# Reading a nanobody interface on RlpA

The target is a probable endolytic peptidoglycan transglycosylase, RlpA, from Myxococcota, or possibly one domain of it. The site is a patch of short strands and loops.

Target sequence: MSQRARASRAILALLLAIAACSSPAKPPTKKPPPKAWSGTQTGLATWYGGKHHGGPTASGERFDKRALTAAHRTLKMQTRVRVTNKKNGRSVIVRINDRGPFGNAKRIIDVSEKAAEVLDMIEAGVVPVTVEIIK

Starting nanobody (VHH): QVQLVESGGGLVQSGDSLRLSCTASGRSIEDYGVGWYRQAPGKRRELVADIITEDDIKYADSVKGRFTISRDNTKDTVYLQMNSLKPEDTAVYYCNARQTSYGPNYWGKGTQVTVSS

In silico complex, binder last:
């Protein structure tokens, strides 16, 4: 057997060892972790304008500006959360029935117009909040 | 209303690279999730790459490792860097922007990418 046959087997074993040694730790991901099990999230809230009333949502429901509902990127549909406005301490319980907000990762929830009224955030438009899963 | 203009398409050979641009006007691109879609003749439009937020980026399996989506908010532009192009990547490429799932989707008119063997 030539030295080349032995080198070929060593190269194959090295490739397998490299694959095993290079079985990387999970690549860096910018995905936020699933939030359903964490229970609490901090970030910015915005609210849906009234002109969106009657439009479709990701849950299949139509958006009702008078309902206590919200959009969230990852929470399971129908999850109930307590949203607390950190500037004034007001809170409201909303049901997740939509997906979003997209774009800015610091914006974690879009609440209905009615929820924004309860939070006293209509004029501010964007407020810091905590979002806490209930039940 | 955000308006989107794609550019950078063209005719290239297999193995070449192209960089597509999607430039927004009317509104800042940073407040949108932005995706690239493509449609080849006789096929359904498919997602290629999507920036949902700066921390949440998705790729179609067929382009992973070859294509990179990025955003430059100072230029209101989203890029698709396409490396190691194959004839199967031939399509019209469309830019899409959206803020929420019930809000309007904004589409550009598309840019043709043709990859010859």
């Amino acid at each position: 057997m030539s030295q080349r046959a032995r080198a070929s087997r060593a190269i194959l074993a090295l490739l397998l060892a490299i694959a095993a040694c290079s079985s990387p730790a999970k690549p860096p991901t910018k995905k936020p972790p699933p939030k359903a099990w964490s229970g609490t999230q901090t970030g910015l809230a915005t609210w849906y304008g009234g002109k969106h009333h009657g439009g479709p949502t990701a849950s299949g429901e139509r958006f009702d500006k008078r309902a206590l509902t919200a959009a969230h990127r990852t929470l399971k549909m129908q999850t109930r959360v307590r949203v607390t406005n950190k500037k004034n301490g007001r809170s409201v319980i909303v049901r997740i029935n939509d997906r979003g907000p997209f774009g800015n990762a610091k914006r974690i929830i879009d609440v209905s117009e009615k929820a924004a009224e309860v939070l006293d955030m209509i004029e501010a438009g964007v407020v810091p909040v905590t979002v806490e899963i209930i039940k | 209303q955000v308006q989107l203009v794609e550019s950078g398409g063209g005719l290239v050979q297999s193995g070449d690279s192209l960089r597509l641009s999607c430039t927004a006007s009317g509104r800042s691109i940073e407040d949108y999730g932005v995706g690239w879609y493509r449609q080849a003749p006789g096929k359904r439009r498919e997602l290629v790459a999507d920036i949902i937020t700066e921390d949440d980026i998705k790729y179609a399996d067929s382009v992973k490792g070859r294509f990179t989506i990025s955003r430059d908010n100072t230029k209101d532009t989203v890029y698709l860097q396409m490396n190691s192009l194959k004839p199967e990547d031939t399509a019209v490429y469309y830019c899409n922007a959206r803020q929420t799932s019930y809000g309007p989707n904004y589409w550009g008119k598309g840019t043709q990418v043709t990859v010859s063997s």

Numbering is sequential along each chain, with no antibody scheme applied. Every structure and effect here comes from computational prediction, and none is measured.

The target loop from Asp98 to Arg107 meets all three binding loops of the nanobody. In CDR1, Asp31 forms a salt bridge with the target's Arg107. In CDR2, Ile52 rests on the target's Phe102, as does Arg98 in CDR3. All mutations are in the nanobody, and each variant is compared with its parent, the best design so far.

## 1. Positions 33 and 102

We need a binder at least as good as the parent. Does changing glycine 33 to threonine and tyrosine 102 to proline clear that bar? No, it is predicted to fall far short.

The parent's Tyr102 lies against the target's Tyr48, His52, Pro56 and Thr57, while Gly33 grazes its Phe102 and Gly103. Proline removes a broad aromatic surface and threonine adds bulk. Either could hurt, but the variant has no reliable pose to inspect.

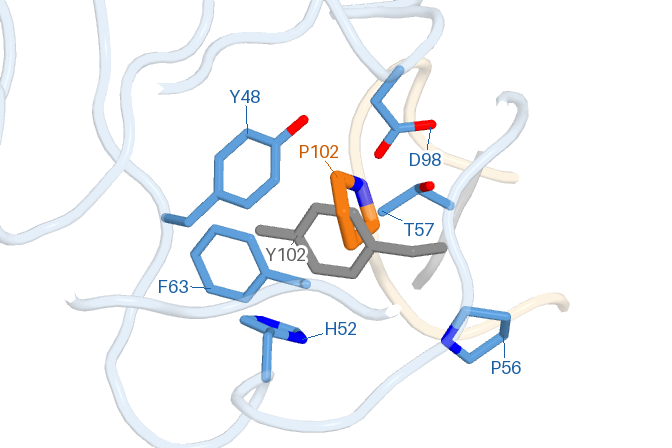
Tyrosine 102 to proline is overlaid on the parent's pose near target Tyr48, His52, Pro56 and Thr57, with the old side chain gray, the new one orange and target residues blue. Each close-up shows one of several predicted models, with close polar atoms joined by dashes; the text goes by what most predictions agree on, which may be fewer bonds.

## 2. Positions 32 and 98

Should we worry that tyrosine 32 to arginine and arginine 98 to tyrosine might wreck binding? Yes, binding is predicted to worsen sharply.

The parent's Arg98 leans on the target's Phe102, which Tyr32 only brushes. The swap keeps one arginine and one tyrosine, yet no dependable pose emerges, suggesting that their placement matters.

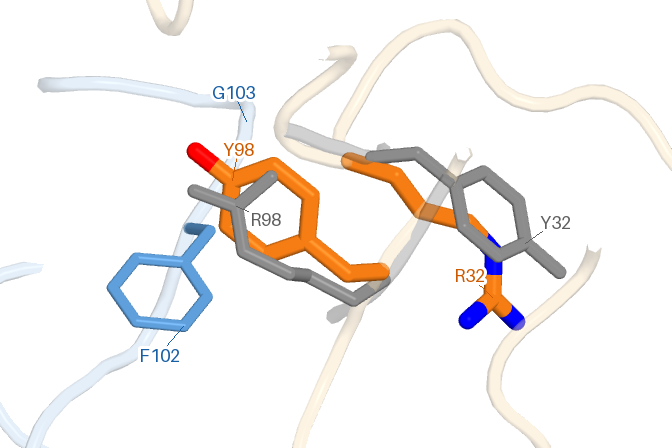
Tyrosine 32 to arginine and arginine 98 to tyrosine are overlaid on the parent's pose beside target Phe102 and Gly103.

## 3. Positions 33 and 101

Does glycine 33 to threonine, with serine 101 to proline, help or harm? It harms predicted binding severely.

The parent's Ser101 hydrogen-bonds to the target's Asp98, pairs backbones with its Arg99 and touches its Phe102. Proline has neither a hydroxyl nor a backbone NH to offer. However, the variant's pose is uncertain, and Thr33 may share the blame.

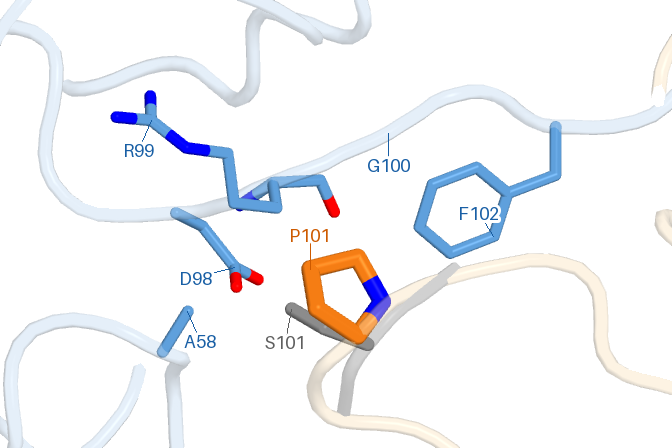
Serine 101 to proline is overlaid on the parent's pose near target Asp98, Arg99 and Phe102.

## 4. Positions 54 and 100

Does the variant with glutamate 54 to tyrosine and threonine 100 to serine bind more tightly than the parent? No, modelled binding is weaker.

The parent's Glu54 sits against the target's Ala105 and hydrogen-bonds to its backbone. Thr100 skims the target's Arg99, Phe102 and Asp110. A rigid ring may be a poor substitute for the carboxylate, though there is no trustworthy pose to confirm it.

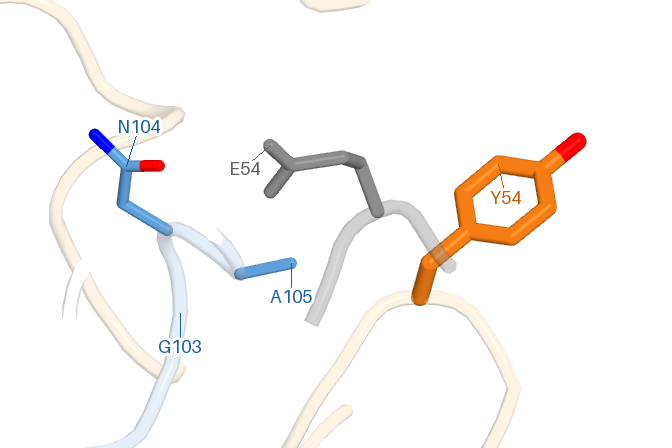
Glutamate 54 to tyrosine is shown with target Gly103, Asn104 and Ala105.

## 5. Positions 55 and 58

With aspartate 55 to threonine and lysine 58 to isoleucine, does the variant retain, exceed or fall short of the parent's binding? It falls short in the prediction.

In the parent's CDR2, Asp55 hardly reaches the target's Lys31 and Ala105, and Lys58 has no consistent target contact. The variant finds no clear pose, and these sparse contacts do not explain the loss.

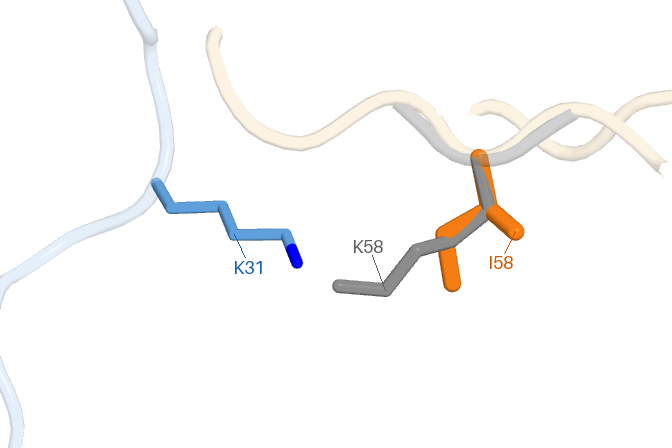
Lysine 58 to isoleucine is overlaid on the parent's pose with target Lys31.

## 6. Positions 53 and 58

Are threonine 53 to phenylalanine and lysine 58 to glutamine bad news for binding? Yes, the prediction says they are.

The parent's Thr53 nestles against the target's Arg73, Gly103 and Ala105, where a phenyl ring may be too large. With the pose unresolved and Lys58 also replaced, crowding remains a guess.

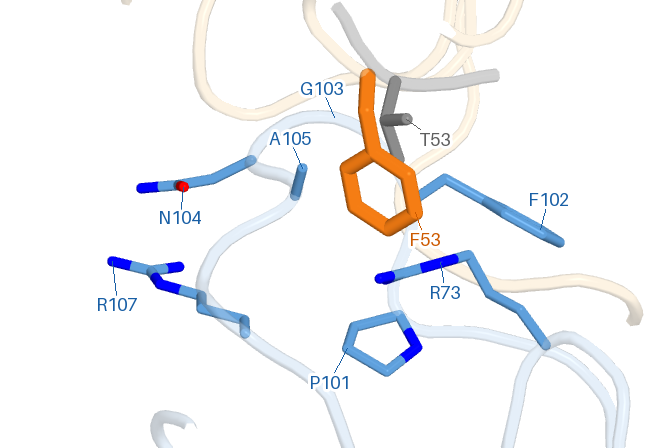
Threonine 53 to phenylalanine is overlaid on the parent's pose near target Arg73, Gly103 and Ala105.

## 7. Positions 99 and 101

Is the variant with glutamine 99 to leucine and serine 101 to leucine at least as good as the parent? No, its computed binding falls short.

The parent's Gln99 and Ser101 form backbone hydrogen bonds with the target's Phe102 and Arg99, respectively. Leucine could keep both, although it cannot replace the serine's side-chain bond to target Asp98. No convincing pose emerges to reveal the cause.

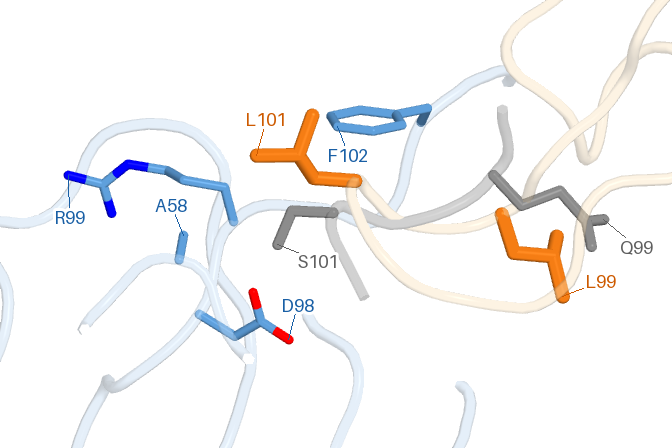
Glutamine 99 to leucine and serine 101 to leucine are shown with target Ala58, Asp98, Arg99 and Phe102.

## 8. Positions 101 and 102

Should we fear for binding if we change serine 101 to leucine and tyrosine 102 to arginine? No, the pair is expected to enhance it.

The pose shifts. Leu101 gives up the hydrogen bond to target Asp98, keeps the backbone bond to Arg99 and contacts the target's Ala58, Arg99 and Phe102. Arg102 leaves the target's Tyr48 and His52 to lie along its Pro56, Thr57 and Ala58. The nanobody's Glu30 also gains a hydrogen bond to target Asn104.

Added nonpolar contact may outweigh the lost bond, though neither mutation can be credited alone. Leucine evidently can fit at 101, which casts some suspicion on Leu99 in the previous variant. This variant becomes the parent.

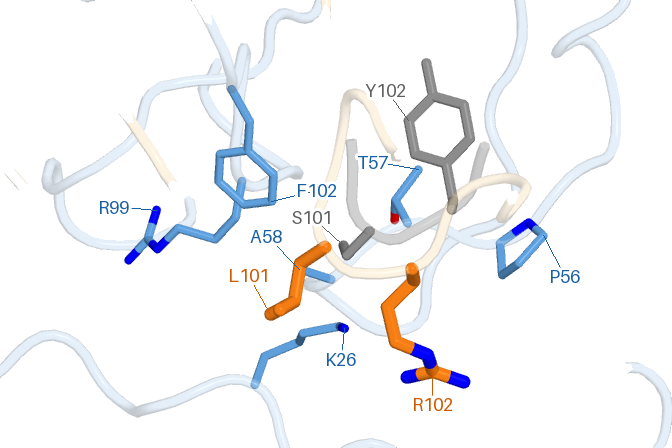
Serine 101 to leucine and tyrosine 102 to arginine are shown near target Pro56, Thr57, Ala58, Arg99 and Phe102, with the old binder overlaid on the new pose.

## 9. Positions 54 and 100

Do glutamate 54 to aspartate and threonine 100 to arginine help or harm? They help predicted binding greatly.

The parent's Thr100 rests on the target's Tyr48. After another shift in pose, Arg100 lies against the target's Tyr48, Ala71 and Arg99, hydrogen-bonds to its His52 and forms a salt bridge with its Asp110. Arginine's long stem and charged tip appear well suited to this mixed surface.

Asp54 trades the glutamate's contacts with target Asn104 and Ala105 for a backbone bond to Gly103, which the nanobody's Thr53 stops touching. The arginine is the likelier source of the gain, but it is not tested alone. Both mutations carry forward into the new parent.

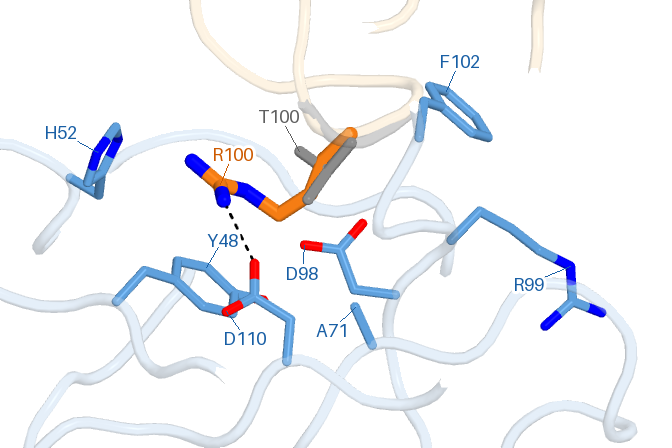
Threonine 100 to arginine is shown among target Tyr48, His52, Ala71, Arg99 and Asp110, with the old binder overlaid on the new pose.

## 10. Positions 52 and 98

Do isoleucine 52 to valine and arginine 98 to leucine give tighter binding? No, it is predicted to be much weaker.

The parent's Ile52 and Arg98 both press on the target's Phe102, and Ile52 pairs backbones with its Gly103. Shortening both side chains may leave that ring poorly covered, though the variant cannot be placed with confidence.

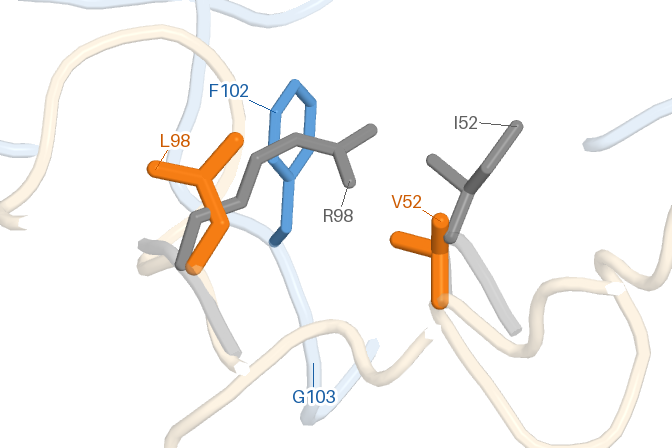
Isoleucine 52 to valine and arginine 98 to leucine are overlaid on the parent's pose beside target Phe102 and Gly103.

## 11. Positions 32 and 100

With tyrosine 32 to glutamine and arginine 100 to glutamine, is the parent's binding retained, exceeded or missed? In the model, it is missed by a wide margin.

Glutamine is shorter than arginine and neutral, so it cannot keep the salt bridge from position 100 to target Asp110. That is a plausible cause, but Tyr32 is lost too, and the pose is uncertain.

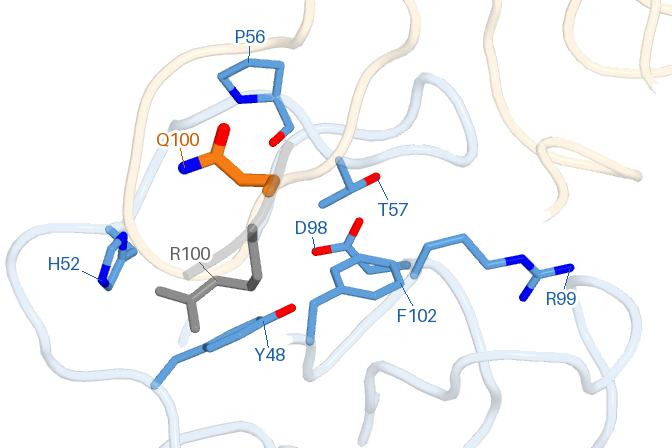
Arginine 100 to glutamine is shown near target Tyr48, His52, Arg99 and Phe102.

## 12. Positions 33 and 98

Do glycine 33 to methionine and arginine 98 to asparagine spell bad news? Yes, very bad news for predicted binding.

No reliable pose is found. Methionine adds bulk beside the target's Phe102 and Gly103, while asparagine may be too short to cover that ring as Arg98 does. Every replacement at either position has lost, always alongside another mutation.

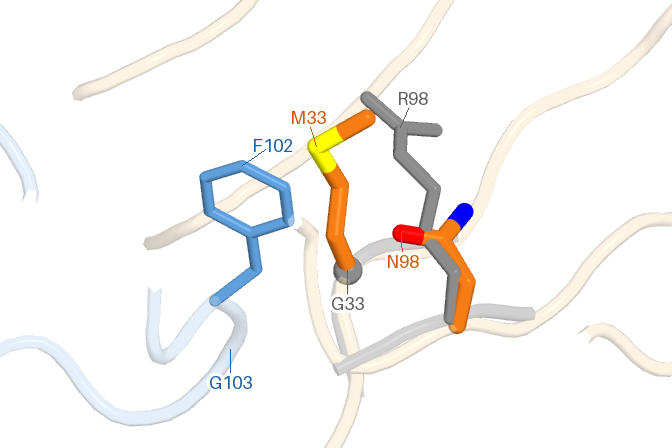
Glycine 33 to methionine and arginine 98 to asparagine are overlaid on the parent's pose beside target Phe102 and Gly103.

## 13. Positions 32 and 54

Does tyrosine 32 to phenylalanine, with aspartate 54 to tyrosine, meet the parent's standard? No, it is computed to fall far below it.

The nanobody adopts a different pose, in which neither new residue contacts the target consistently, and the backbone bond from position 54 to target Gly103 is gone. Tyr54 has now appeared in two losing variants, hinting that a large ring is unwelcome there.

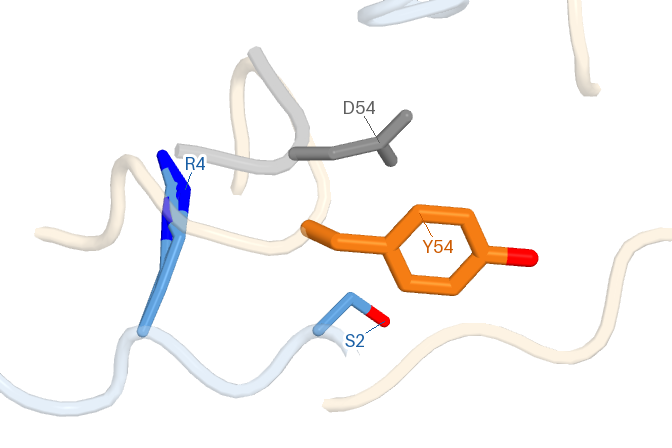
Aspartate 54 to tyrosine is shown with target Ser2 and Arg4, with the old binder overlaid on the new pose.

## 14. Positions 31 and 100

Might aspartate 31 to glutamate and arginine 100 to asparagine wreck binding? Yes, a steep decline is predicted.

The pose shifts and two salt bridges disappear. Glu31 keeps the charge but only grazes the target's Arg107, suggesting that geometry matters too. Asn100 replaces the arginine's network with a hydrogen bond to the backbone of target Arg99. The nanobody's Asp54 also loses its bond to target Gly103.

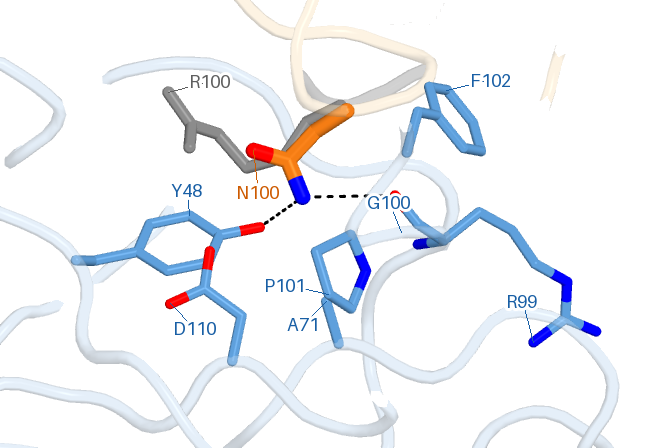
Arginine 100 to asparagine is shown near target Tyr48, Ala71, Arg99 and Asp110, with the old binder overlaid on the new pose.

## 15. Positions 32 and 100

Do tyrosine 32 to phenylalanine and arginine 100 to serine help or harm? They do great harm to modelled binding.

Phe32 brushes the target's Phe102 and Gly103 as the tyrosine did. Ser100 merely skims the target's Asp98, Arg99 and Phe102, and in the shifted pose the nanobody's Leu101 loses target Ala58. The contacts point mainly to the missing arginine.

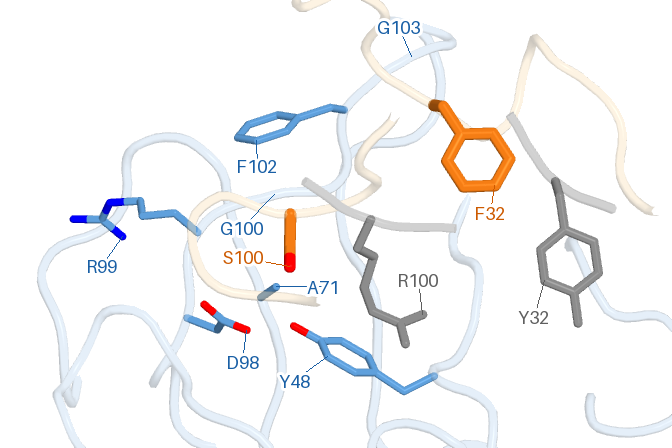
Arginine 100 to serine and tyrosine 32 to phenylalanine are shown with target Tyr48, Asp98, Arg99, Phe102 and Gly103.

## 16. Positions 32 and 101

Do tyrosine 32 to serine and leucine 101 to isoleucine tighten binding? No, it is expected to be far weaker.

Isoleucine branches closer to the backbone than leucine and may sit badly against the target's Ala58, Arg99 and Phe102. Alternatively, Tyr32 may support its own loop despite little target contact. Without a dependable pose, we cannot separate these possibilities.

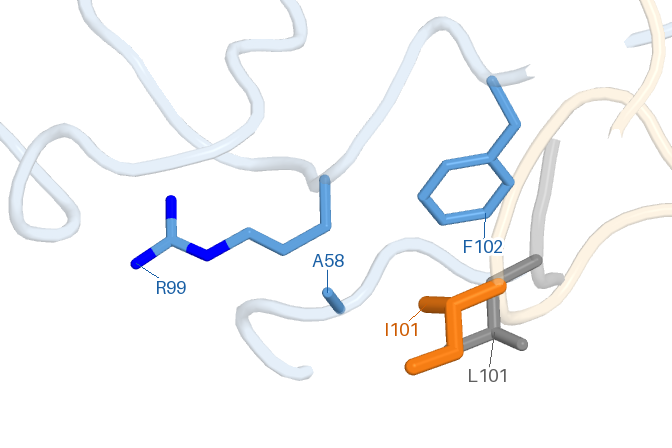
Leucine 101 to isoleucine is shown with target Ala58, Arg99 and Phe102.

## What this target wants

The best design is variant 9, which carries Asp54, Arg100, Leu101 and Arg102. Its interface is modelled with confidence, and its predicted binding is far better than the starting nanobody's.

Final sequence: QVQLVESGGGLVQSGDSLRLSCTASGRSIEDYGVGWYRQAPGKRRELVADIITDDDIKYADSVKGRFTISRDNTKDTVYLQMNSLKPEDTAVYYCNARQRLRGPNYWGKGTQVTVSS

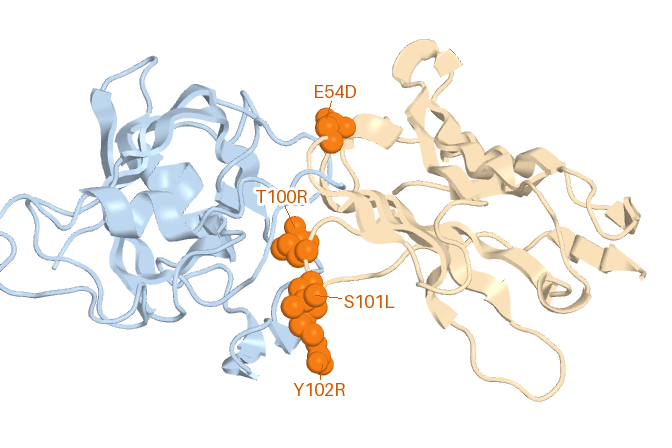
The whole final complex is shown with the target pale blue, the binder pale orange and side chains that differ from the start as orange spheres.

In CDR3, the predictions favor a long, positive side chain at 100, reaching the target's Tyr48, His52 and Asp110. They favor leucine at 101, against target Ala58 and Phe102, paired with arginine at 102 along target Pro56 to Ala58.

They also favor keeping the nanobody's Ile52 and Arg98 on the target's Phe102 ring, its Asp31 opposite target Arg107, and compact residues at 53 and 54. Backbone hydrogen bonds from nanobody positions 30, 52, 54, 99 and 101 hold the target's loop between Arg99 and Asn104.

The predictions disfavor short, neutral residues at 100, proline at 101 or 102, aromatic rings at 53 or 54, and replacing Tyr32, Gly33 or Arg98. Because every mutation came with a partner, each of these preferences is an inference from paired changes.